The target is a putative enoyl-CoA hydratase from Nocardiaceae.

Target sequence: MLDPIVQARNHNPFGNWDPMADYAMMSRFNRGFASLLHANKPTVAKIHGFCVAGGTDIALYCDQIVAADDTKIGYPPTRVWGVPAAGMWAHRLGDQRAKRLLLTGDCITGRQAADWGLAVESAPAEELDRRTEDLVERIARMPINQLMMVKLALNSALLAQGVANSTMVSTVFDGMSRHTREGYAFQLRSATVGFREAVRERDQPFGDHKSQQPQPGS

Starting minibinder: GLLKEVDVRDVELVSELPDLDEDFKVYLKELGRFALKTGSKDEVIVRVYDNLIVISMESKDRESNLFEAFMHAVESGLFEVDFEKDR

Co-folded model of the target and the binder:
């Protein structure tokens, strides 16, 4: 269990930084997310609304993603700090699309995610449950031993591409990025005006702050 | 990410047994389910079946996150296959 007092103390610009406390925390989270990839059953994510930051840490480690067309998917925190499992992003999207999202913090829609291969498919929100159930039933007809073996074989090819090493690098930088001038400035700003307002200020220059409503696809 | 936004005291875990038609539902046998909520809204529902796991995520808020509750479910072994029961 993460101790909020330890987290607050370690991310204080006026206190001592303990880099190994950051690594221990971030690596615990990344092991948790990776358990979806390594589970001895298929994992299917059904997503609607916002799937940002931590939501993408969950969704990208699932074997299959089904998204509502109007879902917003991305990692906006990279605008100030945080490094997600960049190797997994690059594996799922290819180099150019991963950079398009992570080097801007921009989101894409669920429809774009399907077009880009991040999601196996997308559907109008009112059809999302049915489309996900259709996929789930086809997987569920498979013998469990075949599902385990085929997933392990596919994952061995995925992992051979260096995703595990890239995840370690990302975990180190995820912690380190909290201790830059920009990371400390964001932390101090959050303490001054509140986290919600600090996030609004972070995102305002990028044009995705106008309302709390989902935006039309971009 | 957004670790400071998770308050585990706001998490409610719900478990229920599957309702099975023994003759015609052999392919989709739900073994358990729980919901991870912030306040009054379910944001993550994990459904565990004998052959797969389905994670449903719905959020109206860019800033909502249930990391700690999710991590507790993971570390309790919820996603692991029971070789004696599931095979």
């Amino acid at each position: 269990m993460l101790d909020p007092i330890v987290q607050a103390r370690n991310h204080n610009p006026f206190g001592n930084w303990d880099p190994m406390a950051d690594y221990a925390m971030m690596s615990r989270f990344n092991r948790g997310f990776a358990s979806l990839l390594h589970a001895n059953k298929p994992t299917v994510a059904k997503i609607h609304g916002f799937c940002v930051a931590g939501g993408t840490d969950i969704a990208l480690y699932c074997d299959q993603i089904v998204a509502a067309d109007d879902t917003k998917i991305g990692y906006p925190p990279t605008r100030v700090w945080g490094v997600p499992a960049a190797g997994m992003w690059a594996h799922r999207l290819g180099d150019q699309r991963a950079k398009r999202l992570l080097l801007t913090g921009d989101c894409i829609t669920g429809r774009q995610a399907a077009d880009w291969g991040l999601a196996v498919e997308s559907a109008p929100a009112e059809e999302l449950d049915r489309r996900t159930e259709d996929l789930v039933e086809r997987i569920a007809r498979m013998p469990i031993n075949q599902l385990m073996m085929v997933k392990l074989a596919l994952n061995s090819a995925l992992l051979a591409q260096g995703v595990a090493n890239s995840t370690m690098v990302s975990t180190v930088f995820d912690g380190m990025s909290r201790h830059t001038r920009e990371g400390y400035a964001f932390q101090l700003r959050s303490a001054t005006v509140g986290f919600r307002e600090a996030v609004r200020e972070r995102d305002q220059p990028f044009g995705d702050h106008k309302s709390q409503q989902p935006q039309p696809g971009s | 990410g957004l670790l400071k936004e998770v308050d585990v005291r706001d998490v409610e875990l719900v478990s229920e047994l599957p309702d099975l038609d023994e003759d015609f539902k052999v392919y989709l046998k739900e073994l358990g389910r729980f919901a991870l909520k912030t306040g009054s809204k379910d944001e993550v529902i994990v459904r565990v079946y004998d052959n797969l796991i389905v994670i449903s995520m719905e959020s109206k808020d860019r800033e909502s996150n249930l990391f700690e509750a999710f991590m507790h479910a993971v570390e309790s072994g919820l996603f692991e296959v029971d070789f004696e029961k599931d095979r």

Every structure and every effect on binding described here comes from computation, not measurement.

Round 1 makes the binder substitution p.Phe67Val, at a helix position resting on the target's Phe33 and Gly54. The variant is superior by the score and becomes the working design. Valine keeps both contacts and adds target Phe29, so the gain may come from fuller use of this aromatic patch, though contacts elsewhere change too.

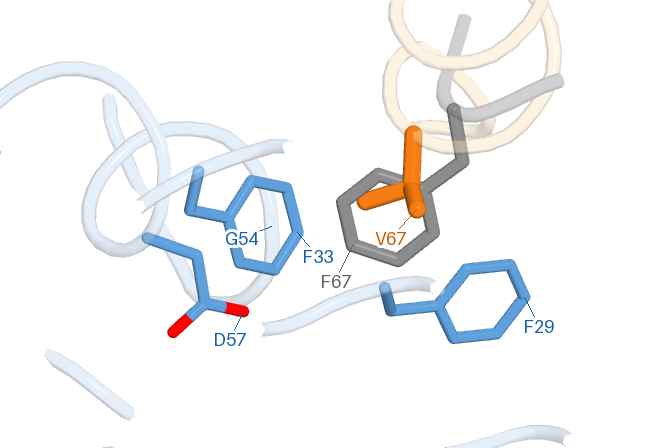
Close-up of p.Phe67Val with target Phe29, Phe33 and Gly54, showing the old side chain in gray, the new one in orange and target residues in blue. Each close-up shows one of several predicted models, with close polar atoms joined by dashes; a bond that most other predictions lack is treated as absent in the text.

Round 2 tries p.Leu3Ala in the binder's first strand, where leucine lies against target Val136 and Glu137. The score is essentially unchanged, so Leu3 stays. Alanine has no lasting contact and the pose shifts, suggesting that this packing contributes little.

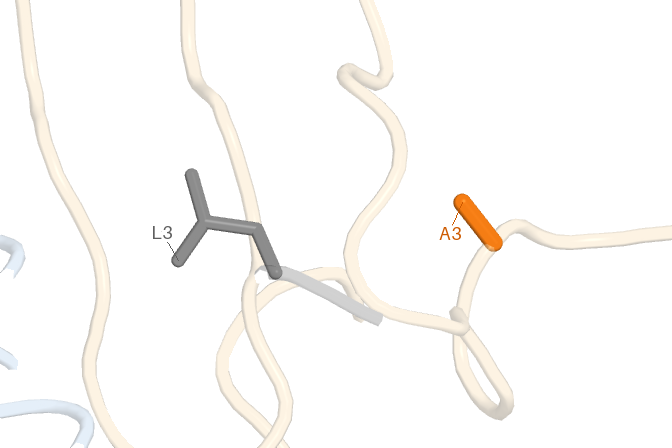
Close-up of p.Leu3Ala, with the old binder superimposed on the new pose and no target residue near enough to draw.

In round 3, p.Lys60Glu reverses the charge of a loop residue that grazes target Phe50. It ties with the working design and is dropped. The pose moves, but glutamate also only grazes Phe50, so charge probably matters little here.

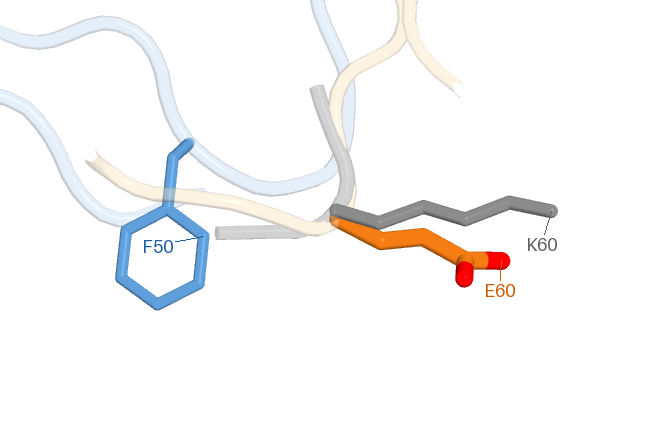
Close-up of p.Lys60Glu beside target Phe50.

Round 4 combines p.Asp50Gln and p.Met57Leu. The binder's loop residue Asp50 brushes target Lys41 and Ile144. Its Met57, in the third strand, forms backbone hydrogen bonds with target Lys46 and His48 and packs against Ile47, Ile58 and Ala59. The result is level, and neither is kept. Gln50 makes a backbone hydrogen bond to Lys41, while Leu57 loses Ala59 but preserves the strand pairing. Another flexible aliphatic residue apparently serves at 57.

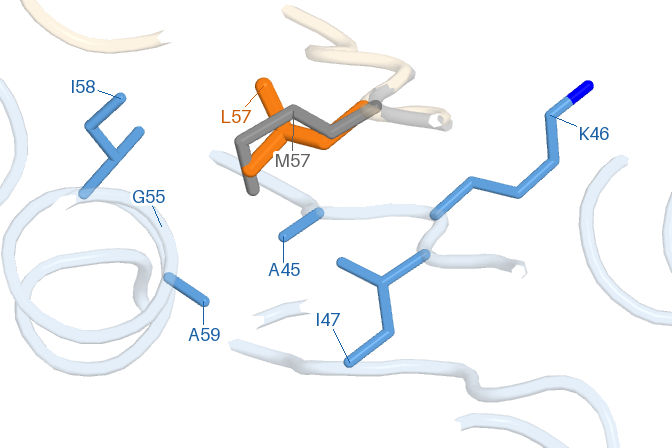
Close-up of p.Met57Leu among target Lys46, Ile47, Ile58 and Ala59.

Round 5 brings p.Val67His and p.Glu75Asn to the binder's third helix. The valine touches target Phe29, Phe33 and Gly54, and the glutamate forms a salt bridge with target Arg28. The score does not separate this variant from the working design, which stands. Histidine keeps the same three neighbours and asparagine loses the bridge, which therefore seems dispensable.

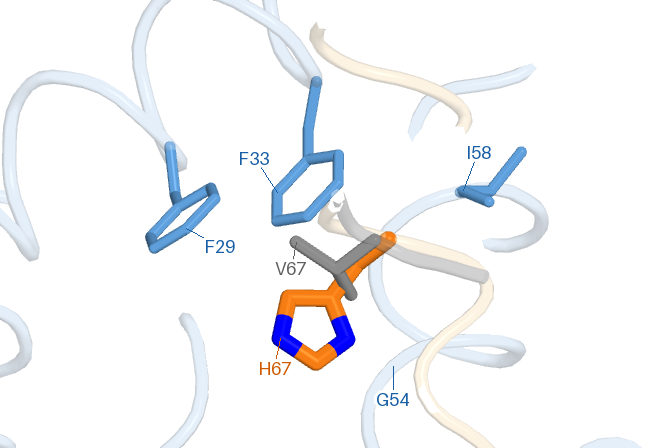
Close-up of p.Val67His with target Phe29, Phe33 and Gly54.

Round 6 pairs p.Val54Pro with p.Arg87Gln. Binder Val54, in the third strand, rests on target Val136, while the terminal Arg87 hydrogen-bonds to target Asn145 and lies against Met148. By the score the pair is far inferior, and it is discarded. No reliable pose emerges. Proline is the likelier cause, since it lacks a backbone NH and could distort the strand that pairs with the target, but it is not tested alone.

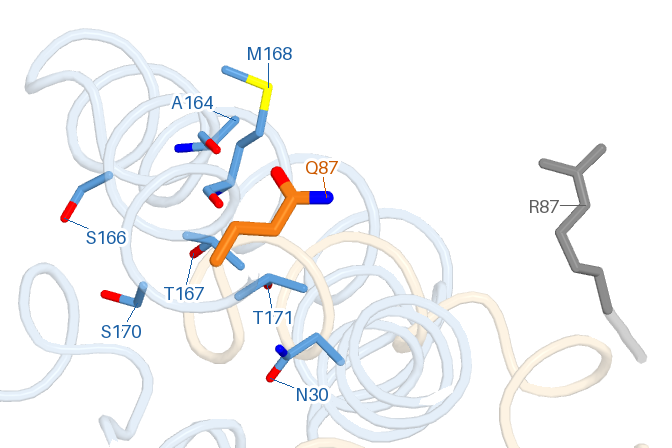
Close-up of p.Arg87Gln, with the variant overlaid on the earlier pose, near target Asn30, Thr167 and Met168.

Round 7 tests p.Lys41Gln and p.Val67Tyr. The binder's loop residue Lys41 sits near the like-charged target Arg196, and Val67 is on the target's Phe29, Phe33 and Gly54. The outcome is comparable, so neither carries forward. Gln41 leaves the interface, and Tyr67 keeps the patch while adding a hydrogen bond to target Asp57. With tyrosine and histidine both tolerated, small size alone is unlikely to explain round 1.

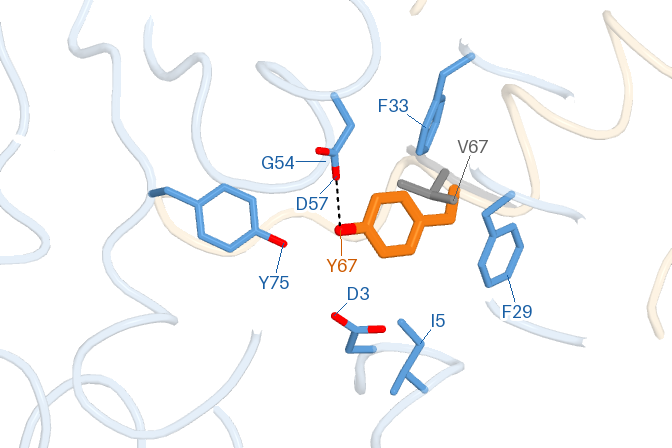
Close-up of p.Val67Tyr with target Phe29, Phe33, Gly54 and Asp57.

Round 8 alters two binder loop residues through p.Leu2Ser and p.Val81His. The leucine leans on target Arg141 and the valine on target Asn40. Again the score is about even, and the working design remains. Neither replacement holds a contact, which suggests that both original contacts are peripheral.

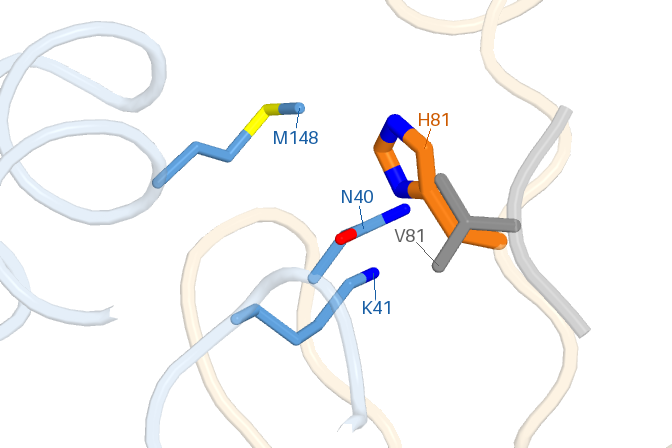
Close-up of p.Val81His near target Asn40, Lys41 and Met148.

Round 9 applies p.Asp50Leu and p.Val54Met, replacing the aspartate that skims target Lys41 and Ile144 and the valine on target Val136. This variant is far inferior by the score and is rejected. The complex can no longer be placed with confidence. Both variants that replace Val54 fare this way, hinting that the strand needs a compact, beta-branched residue, although leucine in the loop could also be responsible.

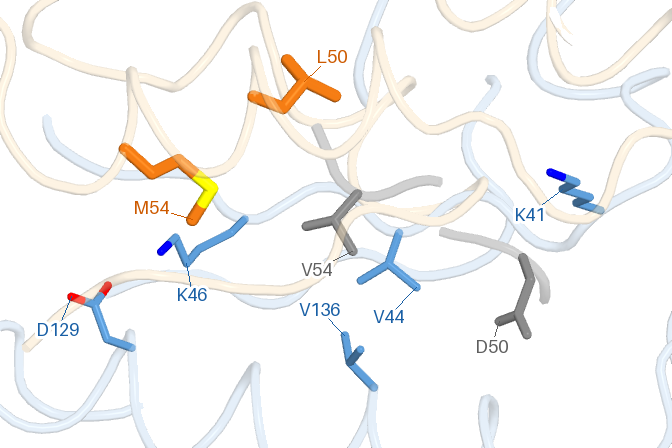
Close-up of p.Val54Met and p.Asp50Leu, with the variant overlaid on the earlier pose, near target Lys41, Val44, Lys46 and Val136.

Round 10 makes p.Leu52Val, p.Glu75Lys and p.Phe83Leu. The binder's loop residue Leu52 nestles among target Pro42, Val136, Ile139 and Ala140. Glu75 pairs with target Arg28, and Phe83, also in a loop, covers target Asn40 and Met148. The three together score on a par with the working design and are set aside. Val52 retains only Pro42 and Ile139, Lys75 has no stable partner, and Leu83 just reaches Asn40. None of the lost contacts looks essential.

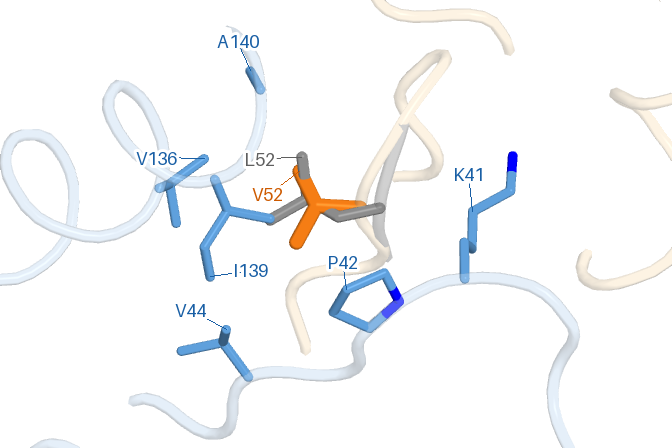
Close-up of p.Leu52Val among target Pro42, Val136, Ile139 and Ala140.

In round 11, p.Asp61Glu lengthens a loop residue salt-bridged to target Arg196, and p.Arg87Ser removes the arginine touching target Asn145 and Met148. The score barely moves, and neither is adopted. Glutamate preserves the bridge, while serine loses both contacts. That tolerance at 87 further implicates proline in round 6.

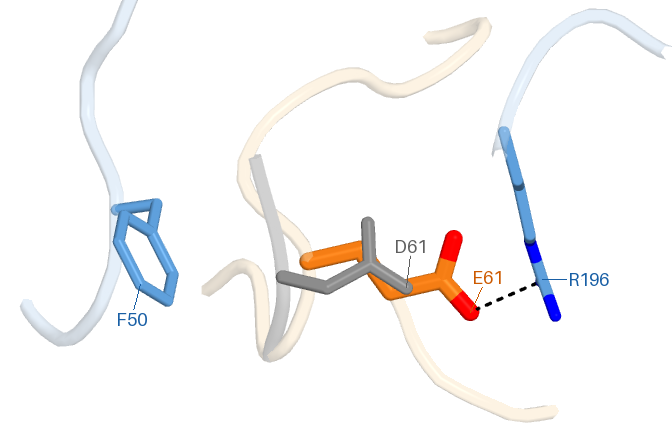
Close-up of p.Asp61Glu with target Phe50 and Arg196.

Round 12 replaces two binder leucines with p.Leu2Glu and p.Leu52Ala. The first touches target Arg141, and the second target Pro42, Val136, Ile139 and Ala140. It is another tie, leaving the working design intact. Glu2 finds no steady partner and Ala52 only skims its neighbours. Binder Phe24 and Tyr27 pick up contacts on the same target helix region, which may compensate.

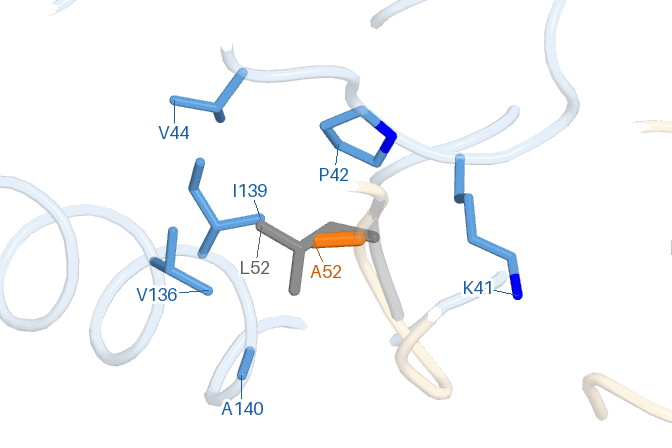
Close-up of p.Leu52Ala with target Pro42, Val136, Ile139 and Ala140.

Round 13 combines p.Lys60Ser, p.Asp61Leu and p.Glu75Phe. The lysine grazes target Phe50, and the two acids bridge to target Arg196 and Arg28, respectively. The score rates this variant far superior, and all three enter the working design. The pose shifts, with Phe75 now against target Met25, Met26 and Arg178, while Ser60 and Leu61 merely brush Phe50. Binder Asp19 gains a salt bridge to target Lys41, and binder Asp21 meets target Ser35. An aromatic ring suits methionine side chains, and asparagine and lysine found no partner from position 75, so Phe75 is a plausible driver, though no variant isolates it.

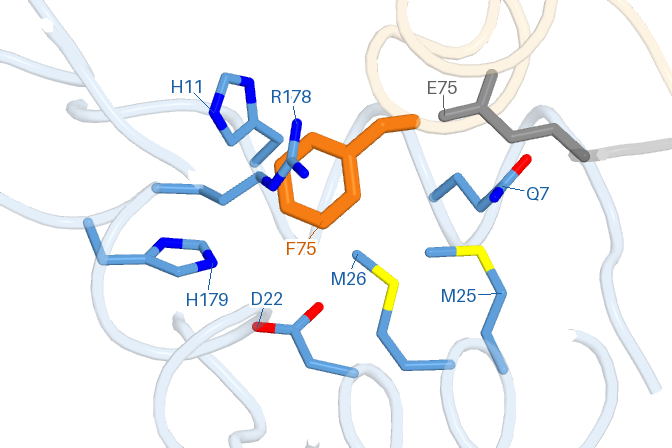
Close-up of p.Glu75Phe, with the old binder superimposed on the new pose, among target Asp22, Met25, Met26 and Arg178.

Round 14 makes three strand substitutions, p.Arg47Tyr, p.Met57Tyr and p.Glu58Val. Binder Arg47 lies near the like-charged target Lys46. Met57 pairs through its backbone with target Lys46 and His48 and packs on Ile47, Gly55, Ile58 and Ala59, while Glu58 grazes target His48. The set proves far inferior by the score and is dropped. Tyr47 has no steady contact, Val58 meets target Pro216, and Tyr57 keeps the pairing but loses Ile47 and Ala59. The pose shifts, and the new contacts of binder Asp19 and Asp21 vanish. A rigid ring may fit poorly where leucine was acceptable, but the other substitutions could share the blame.

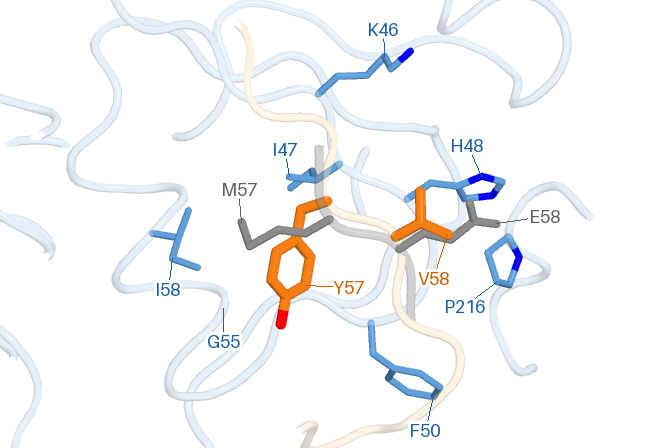
Close-up of p.Met57Tyr and p.Glu58Val with target Lys46, Ile47, His48, Ile58 and Pro216.

Round 15 tests p.Arg62Pro and p.His72Phe. The binder's loop arginine rests on target Phe50 and bridges to Asp208. Its helical histidine now packs against target Trp81, Phe186 and Phe195 and hydrogen-bonds to Ser190. Far inferior by the score, the pair is not retained. Pro62 keeps Phe50 but loses the bridge, Phe72 holds no contact, and the pose moves. Either loss could matter, and the site around 72 may need a polar group as well as a ring.

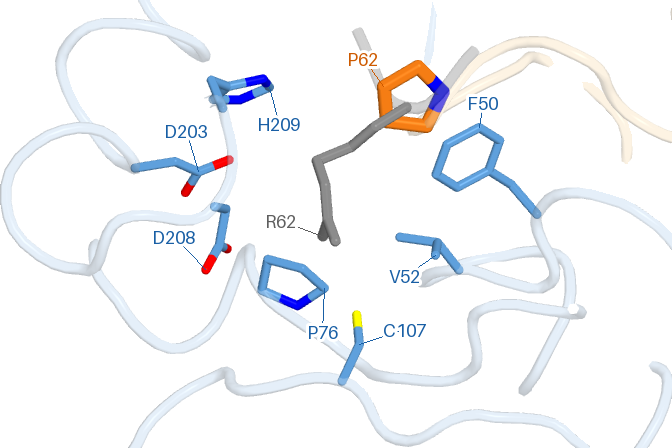
Close-up of p.Arg62Pro with target Phe50, Pro76, Asp203 and Asp208.

Round 16 introduces p.Leu61Asp and p.Val67Gly. The leucine skims target Phe50, and in the current pose the valine packs on target Gly54 and Gly55. This variant is superior by the score and takes over as the working design. Asp61 restores the bridge to target Arg196, and binder Glu63 forms one too. Gly67 hardly touches Gly54, while binder Phe24 reaches target Ile58 and binder Phe70 reaches target Phe29. Better charge pairing, extra room for the helix, or both could explain the gain.

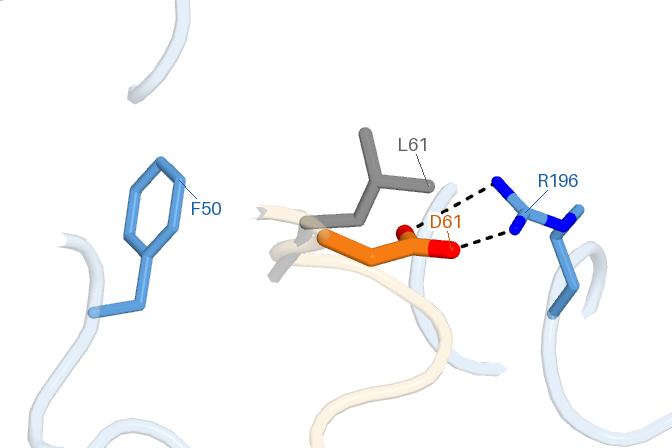
Close-up of p.Leu61Asp with target Phe50 and Arg196.

Round 17 makes p.Glu58Met, p.Asn65Ser and p.Glu80Lys. The binder's strand residue Glu58 rests on target His48. In the loops, Asn65 hydrogen-bonds to the backbone of target Phe50 and touches Val52, and Glu80 lies on target Pro4. The score is little different, so none is kept. Met58 still meets His48, Ser65 loses the hydrogen bond, and Lys80 barely reaches Pro4. These positions appear forgiving.

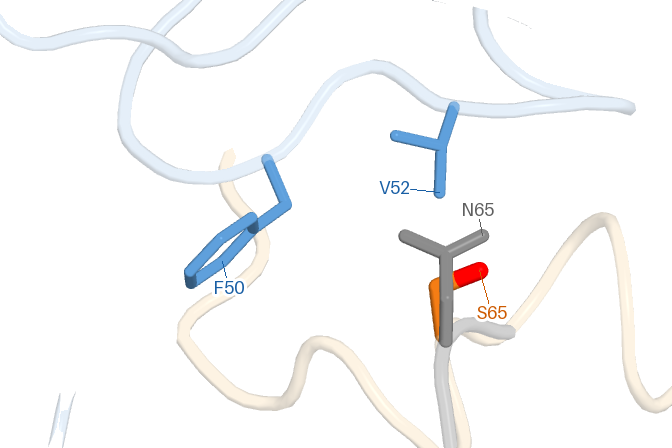
Close-up of p.Asn65Ser beside target Phe50 and Val52.

The best design is the one from round 16, far superior to the start by the score and with a confidently predicted interface. Its net substitutions are p.Lys60Ser, p.Phe67Gly and p.Glu75Phe.

Final sequence: GLLKEVDVRDVELVSELPDLDEDFKVYLKELGRFALKTGSKDEVIVRVYDNLIVISMESSDRESNLGEAFMHAVFSGLFEVDFEKDR

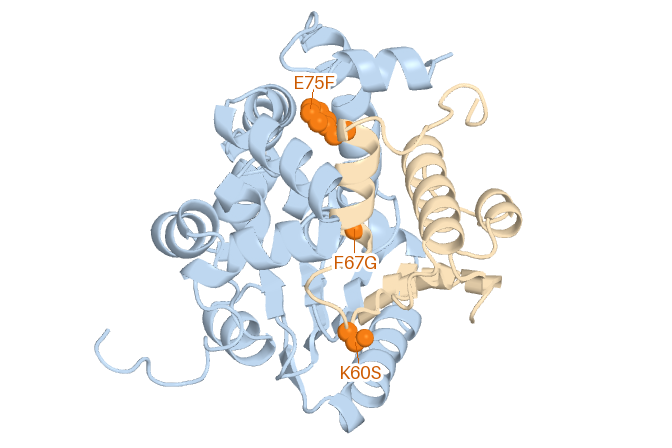
The whole final complex, with the target in pale blue, the binder in pale orange and side chains that differ from the start as orange spheres.

The predictions favor a binder whose Ile53, Ile55, Met57 and Ser59 pair backbone to backbone with the target stretch from Pro42 to Phe50, with valine at 54 and an aliphatic side chain at 57. On the binder helix, they favor phenylalanine at 75 against target Met25 and Met26, histidine at 72 among target Trp81, Phe186 and Phe195, and, in the final pose, glycine at 67. The binder loop between strand and helix is best given complementary charges, with acids at 61 and 63 for target Arg196 and arginine at 62 for target Asp203 and Asp208.

Binder positions 2, 3, 52 and 87 look tolerant, at least in the earlier pose. The substitutions to be wary of are proline or methionine at 54, tyrosine at 57, proline at 62 and phenylalanine at 72, though each was tried only alongside others.